# Side-chain replacements in a minibinder against a legume SWIM domain protein

The surface covered by this binder lay mainly on two target helices. One, near the N terminus, presented small and aliphatic side chains. The other displayed tryptophan, phenylalanine and leucine, with acidic residues at one end. The target was zinc finger SWIM domain-containing protein 7, isoform X2, from Phaseoleae.

Target sequence: MSASSVVAETIWKEIESTHTVNDDHLWSLHFLFGKNFEGATRIVDLRGVSKISAHPSGRFIFQVNPKEKTSIFVLLKTFALVIHSSMMLSTECKHQLAARLAASLGSYVEVKVSDEELAALLSKI

Starting binder, with 72 residues and four helices: SPDEVRQRFKGSPVDEDFRLLMLRLFDDADKMSKAKLRRKIRGGRTVLKLAVALNPEYQPYLDEFERVVAKV

Co-folded model of the target and the binder:
Amino acid sequence: MSASSVVAETIWKEIESTHTVNDDHLWSLHFLFGKNFEGATRIVDLRGVSKISAHPSGRFIFQVNPKEKTSIFVLLKTFALVIHSSMMLSTECKHQLAARLAASLGSYVEVKVSDEELAALLSKI
Amino acid sequence: SPDEVRQRFKGSPVDEDFRLLMLRLFDDADKMSKAKLRRKIRGGRTVLKLAVALNPEYQPYLDEFERVVAKV
Repeated sequence: MSASSVVAETIWKEIESTHTVNDDHLWSLHFLFGKNFEGATRIVDLRGVSKISAHPSGRFIFQVNPKEKTSIFVLLKTFALVIHSSMMLSTECKHQLAARLAASLGSYVEVKVSDEELAALLSKI
Repeated sequence: SPDEVRQRFKGSPVDEDFRLLMLRLFDDADKMSKAKLRRKIRGGRTVLKLAVALNPEYQPYLDEFERVVAKV
């Protein structure tokens, strides 16, 4: 496991546990991810991350840039896999970073759906 | 280089990531304001200190980083 990946995960876990991002977190993430992190912060600032939560299961996914012609769906559990794996195919890492940042801060638009609606959405991906 | 950024998304060589991040910081130093450079140096220091705390074998990377940033 690379040191940069372990450090990134440590920073993310601290943000997630406190629900805050201090300046050291921001500067560290910018150092690690560069322009992709700058893009991610812009997406979050523009309210471009939605948490789609299903009832009654409590399952959820994140949708990034829902108003654009193409939307990216991110599962947070697999988000850690993206950092360490090539299995998640994305044209831009910034969407994955945006979902994780928004989830960590609670800075997302929440959309409530039924379990059936979530299942239908996932079958179309 | 640009290819090293792309490799981050497909798995990275251990240790080489830090060398490439340091090289990129100093290659871009003339292209950013002193305030932005100072923030990037502070971010890099924090990252390297965490790396050393997790594995002391990374101390030489932190030492080299501090040696180079002292010239700025």

All structures and binding effects described here were computed, not measured. A script made each mutant from the template, meaning the best design up to that point. Replacements always refer to the binder.

## P13G and R39K

Binder Pro13 sat in a loop without a lasting target contact, while Arg39 on helix 3 lay against target Trp27. The mutant ranked about level with the template and was not kept. Lys39 still covered the ring, suggesting that either long side chain could serve, and binder Arg24 gained a hydrogen bond to the backbone of target Leu32.

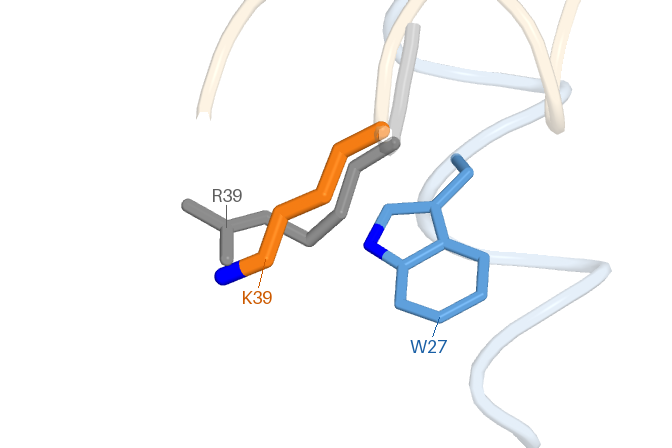
R39K beside target Trp27, with the old side chain in gray, the new one in orange and the target in blue. Only one of the repeated predictions is pictured each time, with dashes for its possible hydrogen bonds; the text follows the consensus of the predictions, so the two can differ.

## R8Q and D17E

Arg8 on binder helix 1 had no regular partner, whereas Asp17 on helix 2 touched and hydrogen-bonded to target Ser4. The ranking hardly moved, so the template stayed. Glu17 bonded to target Ser2 and Ser4, its longer carboxylate apparently doing much the same job.

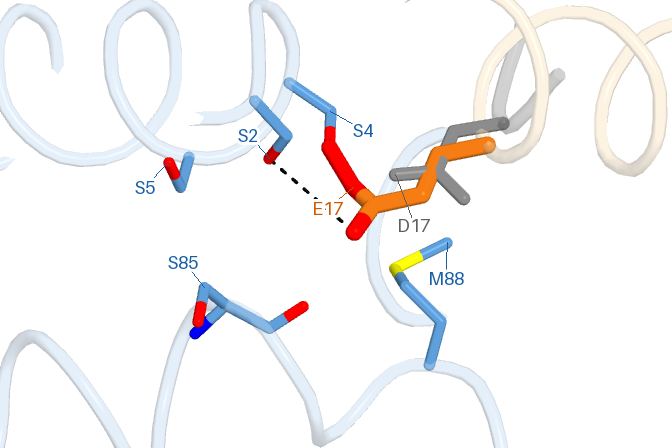
D17E with target Ser2, Ser4, Ser5, Ser85 and Met88.

## V47L and L54A

On binder helix 3, Val47 nestled among target Val7, Ser28, Phe31 and Leu32, and Leu54 covered target Val6 and Val7. These replacements were expected to hurt badly, and no reliable binding pose emerged. Leucine may have crowded the pocket, alanine may have removed useful hydrophobic surface, or both.

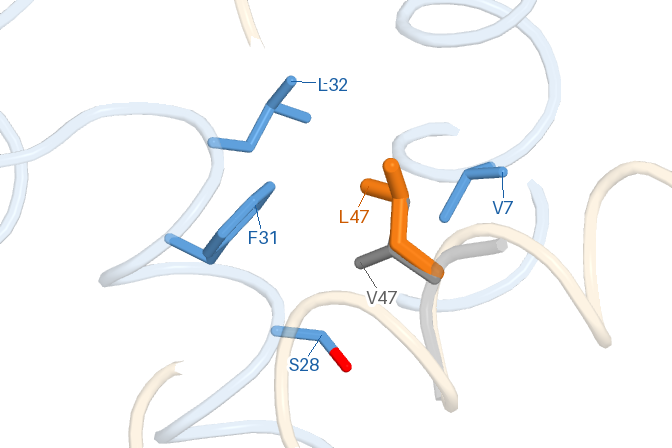
V47L among target Val7, Ser28, Phe31 and Leu32.

## D17L and L50Q

Binder Asp17 bonded to target Ser4, and Leu50 on helix 3 rested on target Val7 and Ile11. The mutant ranked far lower and could not be placed with confidence. Either replacement could have been responsible: leucine cannot make a side-chain hydrogen bond, and glutamine brought a polar amide to an oily patch.

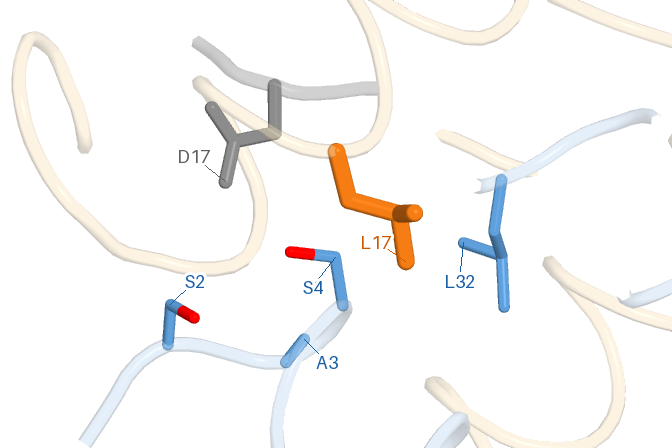
D17L laid onto the template's pose, near target Ser2, Ala3, Ser4 and Leu32.

## R8W and F9Y

Neither Arg8 nor Phe9, both on binder helix 1, consistently touched the target. Predicted binding was essentially unchanged, and the template was retained. The new rings also found no steady partner, although binder Leu25 now met target Phe31. Both positions probably lay too far from the interface to contribute.

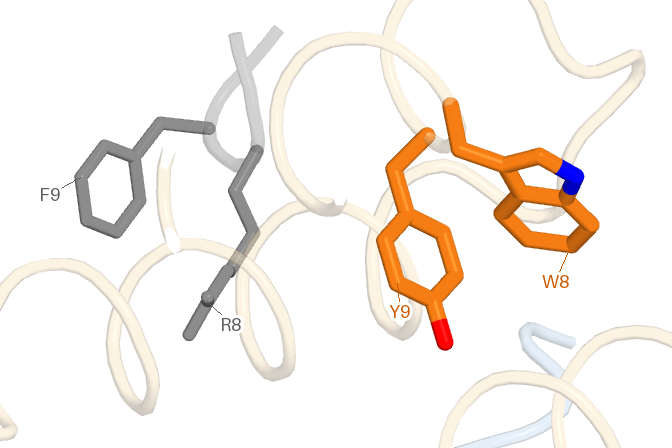
R8W and F9Y, with the old binder laid onto the new pose and no target residue near enough to draw.

## R8W and G43Y

Binder Arg8 lay outside the interface, while Gly43 on helix 3 grazed target Trp27, Ser28 and Phe31. This pair fell far below the template, leaving no dependable pose. Because R8W had just been tolerated, G43Y was the likelier cause, perhaps by wedging a ring between closely approaching helices.

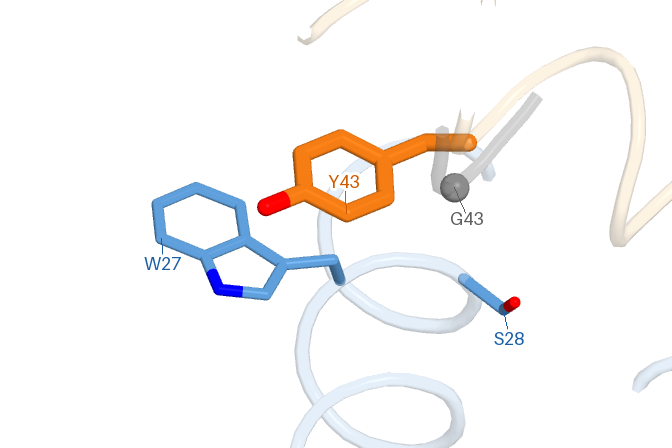
G43Y next to target Trp27 and Ser28.

## F9L and R42E

Binder Phe9 had no stable target contact. Arg42, on helix 3, formed a salt bridge with target Asp24 and leaned on target Trp27. The mutant roughly tied with the template and was set aside. Glu42 lost the bridge but still touched the tryptophan, so the charge pair was probably dispensable, as is common where water competes for the charges.

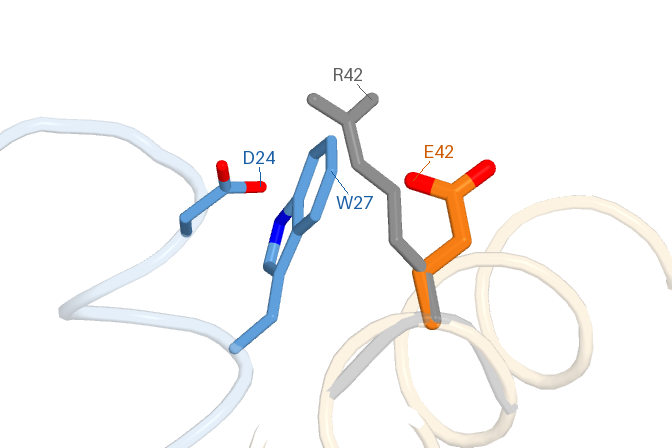
R42E with target Asp24 and Trp27.

## K40R and G44T

Lys40 and Gly44 on binder helix 3 each brushed target Phe31. Together the replacements were expected to hurt, and the pose became uncertain. Arginine preserved the charge, making the branched threonine the more plausible obstacle, though neither was tested alone.

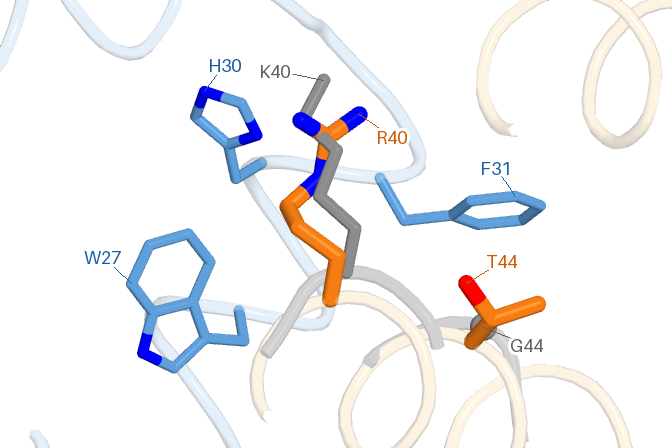
K40R and G44T near target Trp27, His30 and Phe31.

## F9Y and G43D

Binder Phe9 stood clear of the target, and Gly43 skimmed target Trp27, Ser28 and Phe31. The ranking dropped steeply, with no trustworthy complex. F9Y had been harmless earlier, which pointed to position 43. Aspartate probably lacked both room and water for its charge there.

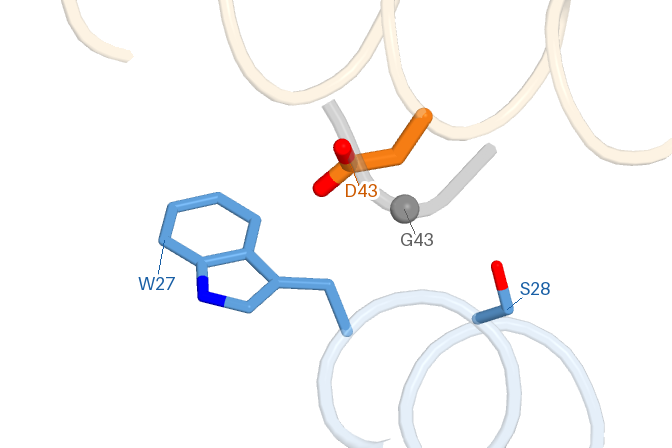
G43D beside target Trp27 and Ser28.

## K40Y and V68I

Binder Lys40 only just reached target Phe31, and Val68 on helix 4 made no lasting target contact. This mutant ranked higher and became the template.

Tyr40 lay against target His30 and Phe31, while Ile68 remained outside the interface. Binder Phe65 also met target Phe31, and binder Asp15 hydrogen-bonded to the backbone of target Ala3. A broad ring beside two target rings was the likely benefit, although an indirect effect of V68I could not be excluded.

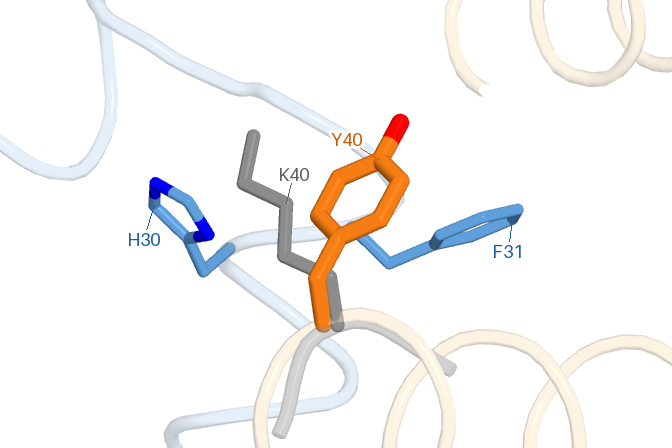
K40Y with target His30 and Phe31.

## G43M and A51L

On binder helix 3, Gly43 lightly touched target Trp27, Ser28 and Phe31, as Ala51 did target Val7. The replacements were expected to hurt severely, and no convincing pose remained. Aromatic, acidic and now flexible hydrophobic side chains at position 43 had all accompanied large losses, suggesting a lack of space. Leu51 may have added to the crowding.

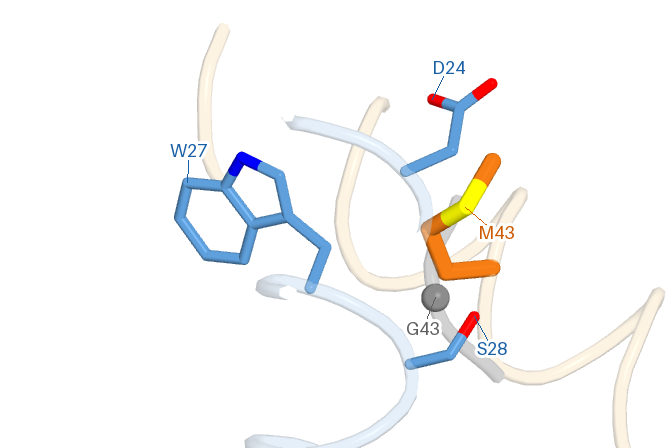
G43M near target Asp24, Trp27 and Ser28.

## D17A and R24V

In this template, binder Asp17 hydrogen-bonded to target Ser2 and Ser4, and Arg24, also on helix 2, grazed target Phe31 and Gly34. The mutant ranked far lower and had no reliable placement. As with D17L, losing the carboxylate was a plausible cause, but both times a second replacement clouded the attribution.

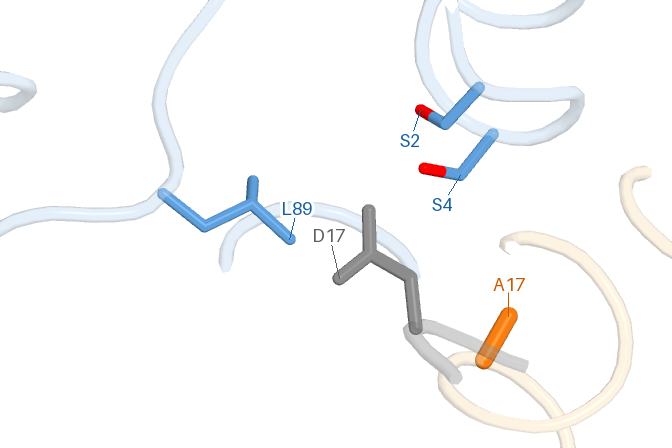
D17A laid onto the template's pose, with target Ser2, Ser4 and Leu89.

## R24I and Y40Q

Binder Arg24 made glancing contact with target Phe31 and Gly34, while Tyr40 covered target His30 and Phe31. The pair ranked below the template. Gln40 hydrogen-bonded to target His30, but neither it nor binder Phe65 held the contact with target Phe31, and Ile24 had no steady partner. The new bond apparently could not make up for the lost aromatic packing.

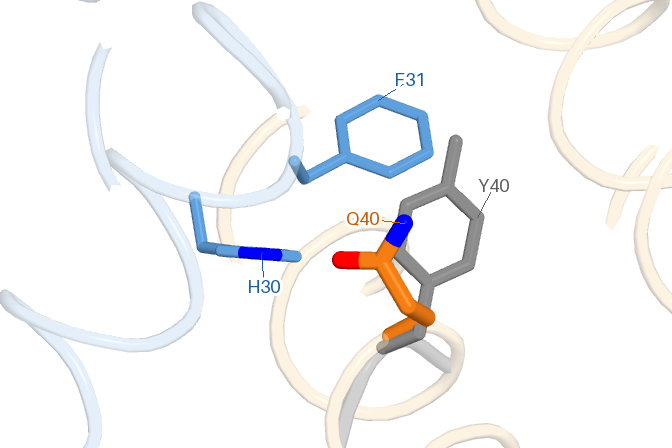
Y40Q beside target His30 and Phe31.

## G44Y and L50F

Binder Gly44 lay just within reach of target Phe31, and Leu50 rested on target Val7. A large loss of binding was predicted, with no well-defined pose. Either ring might have pushed helix 3 off the target. Both mutants that enlarged Gly44 had now ranked lower, consistent with limited room there.

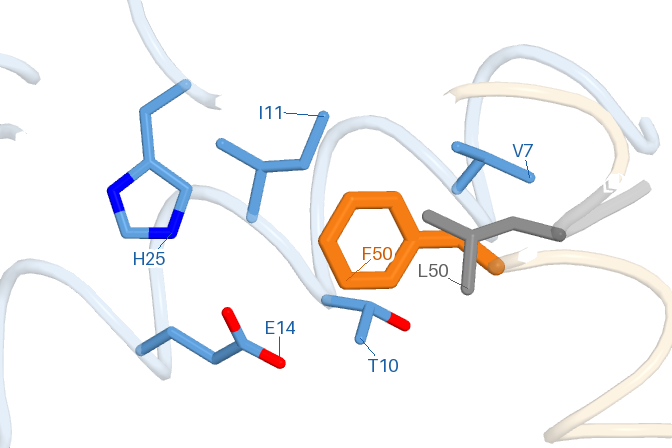
L50F among target Val7, Thr10, Ile11, Glu14 and His25.

## L21F and V47F

Leu21 on binder helix 2 touched target Phe31, and Val47 occupied the pocket of target Val7, Ser28, Phe31 and Leu32. The two phenylalanines were expected to hurt.

Phe21 reached target Ser4, Phe31 and Leu32. Phe47 touched target Ser4, Val7 and Leu32, and its backbone bonded to target Ser28. Despite further gains elsewhere, binder Asp15 lost its bond to target Ala3, and binder Phe18 left target Ala3 and Ser4. Extra bulk in the middle seemed to displace this end of the interface.

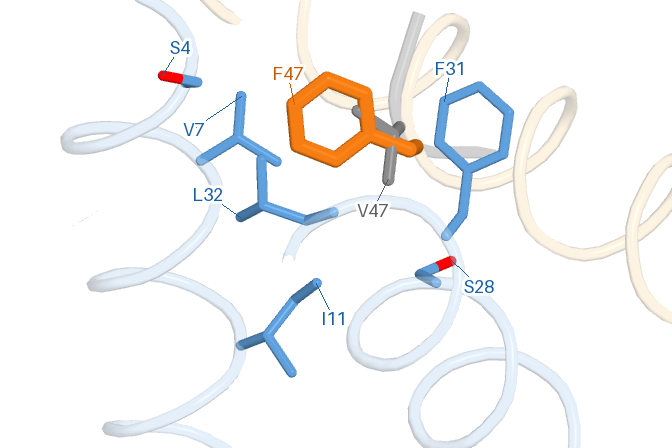
V47F among target Ser4, Val7, Ile11, Ser28, Phe31 and Leu32.

## R39N and A51V

Binder Arg39 lay on target Trp27, and Ala51 scarcely touched target Val7. The mutant ranked much lower. Asn39 kept the tryptophan contact and Val51 pressed against target Ala3 and Val7. Binder Arg24 and Tyr40 also gained contacts, but Asp15 and Phe18 again lost theirs at the target's N terminus. Even valine may have been too large at position 51, though R39N could have shared the blame.

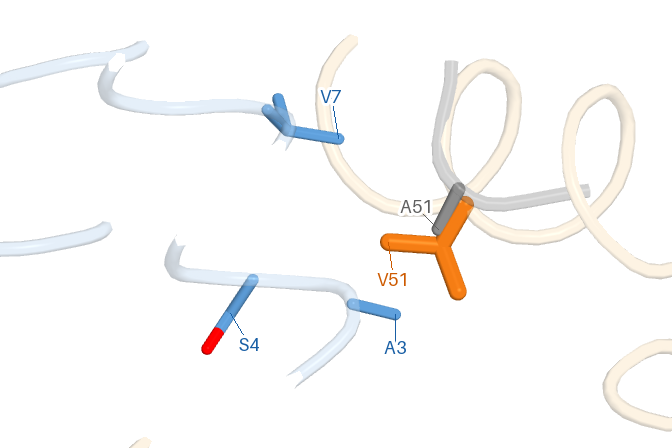
A51V with target Ala3, Ser4 and Val7.

## F26K and R39K

Phe26 on binder helix 2 had no persistent target contact, and Arg39 rested against target Trp27. This combination was expected to help, and both replacements entered the template.

Lys39 kept the ring contact and formed a salt bridge with target Asp23, while Lys26 found no partner. Binder Lys36 and Tyr40 settled onto target Trp27 as Arg42 left it, and the Gly43 backbone bonded to target Ser28. R39K had made little difference alongside P13G, so the gain may have depended on F26K or on the newer template.

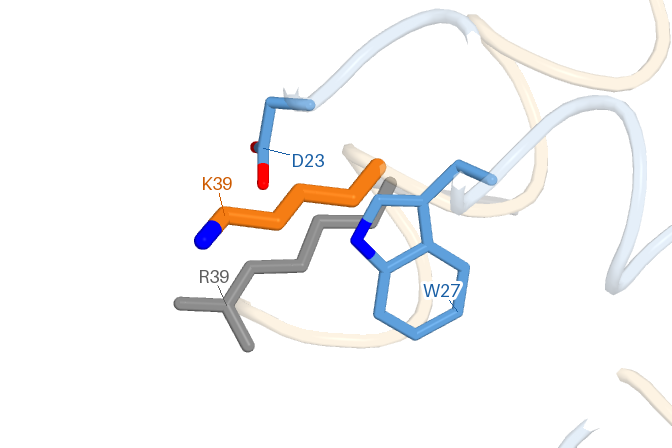
R39K with target Asp23 and Trp27.

## F18Y and Y40A

Phe18 on binder helix 2 covered target Ala3 and Ser4, and Tyr40 now spanned target Trp27, His30 and Phe31. A lower ranking followed. Tyr18 made no steady contact, Ala40 reached only the tryptophan, and binder Phe65 lost target Phe31, although Leu25 gained it. Reduced aromatic coverage probably contributed, perhaps along with repulsion as binder Lys31 approached target Lys35.

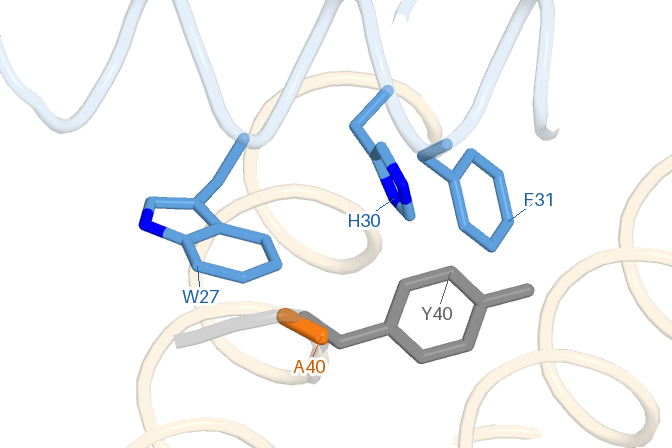
Y40A near target Trp27, His30 and Phe31.

## S12V and L48F

Binder Ser12 sat in a loop with no regular target partner, while Leu48 on helix 3 touched target Phe31. The mutant ranked above the template and was kept.

Phe48 met the same target ring, and Val12 stayed out of contact. Binder Leu50 picked up target Thr10 and Leu54 picked up target Val7, while the Lys39 salt bridge disappeared. Ring-to-ring packing plausibly improved the fit, although the two replacements were never separated.

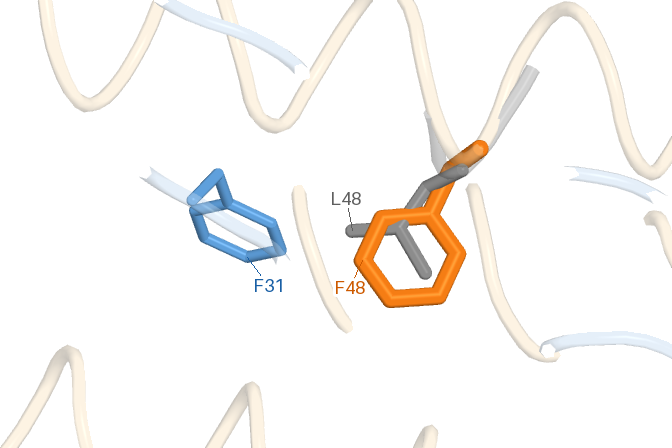
L48F beside target Phe31.

## The design with S12V, F26K, R39K, K40Y, L48F and V68I

That last mutant was the best overall. It ranked far higher than the starting binder, and its interface was predicted with confidence.

Final sequence: SPDEVRQRFKGVPVDEDFRLLMLRLKDDADKMSKAKLRKYIRGGRTVFKLAVALNPEYQPYLDEFERIVAKV

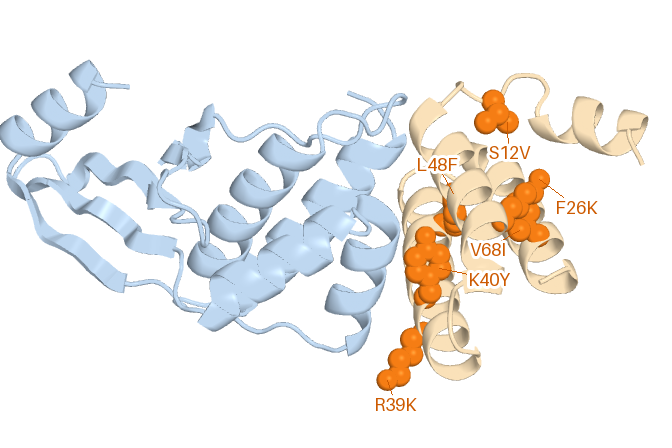
The whole final complex, with the target in pale blue, the binder in pale orange and side chains that differ from the start as orange spheres.

## What this target wants from a binder

The predictions favored hydrophobic enclosure of target Phe31, provided by binder Leu21, Tyr40, Val47, Phe48 and Phe65. Aromatic side chains at positions 40 and 48 each arrived in a higher-ranking mutant. Along the target's first helix, the best design kept aliphatic Leu50 and Leu54 over target Val7, and aromatic Phe18 and Tyr58 against target Ala3.

Among polar contacts, the predictions favored a carboxylate, either aspartate or glutamate, at binder position 17 near target Ser4. Binder Asp15 bonded to the target backbone nearby, and Arg24 to the backbone of target Phe31 and Leu32. A long lysine or arginine at position 39 suited target Trp27. Salt bridges to target Asp23 and Asp24 appeared optional, since each was lost without a drop in rank.

The main thing to avoid was bulk where helix 3 approached the target most closely. The predictions favored glycine at binder positions 43 and 44, valine at 47 and alanine at 51, with the strongest evidence at 43. Mutants that removed the acid at 17 or the ring at 40, or altered Leu50 or Leu54, also ranked lower, though always with a second replacement present. Added contacts did not pay off in these predictions when the hold on the target's N terminus was lost.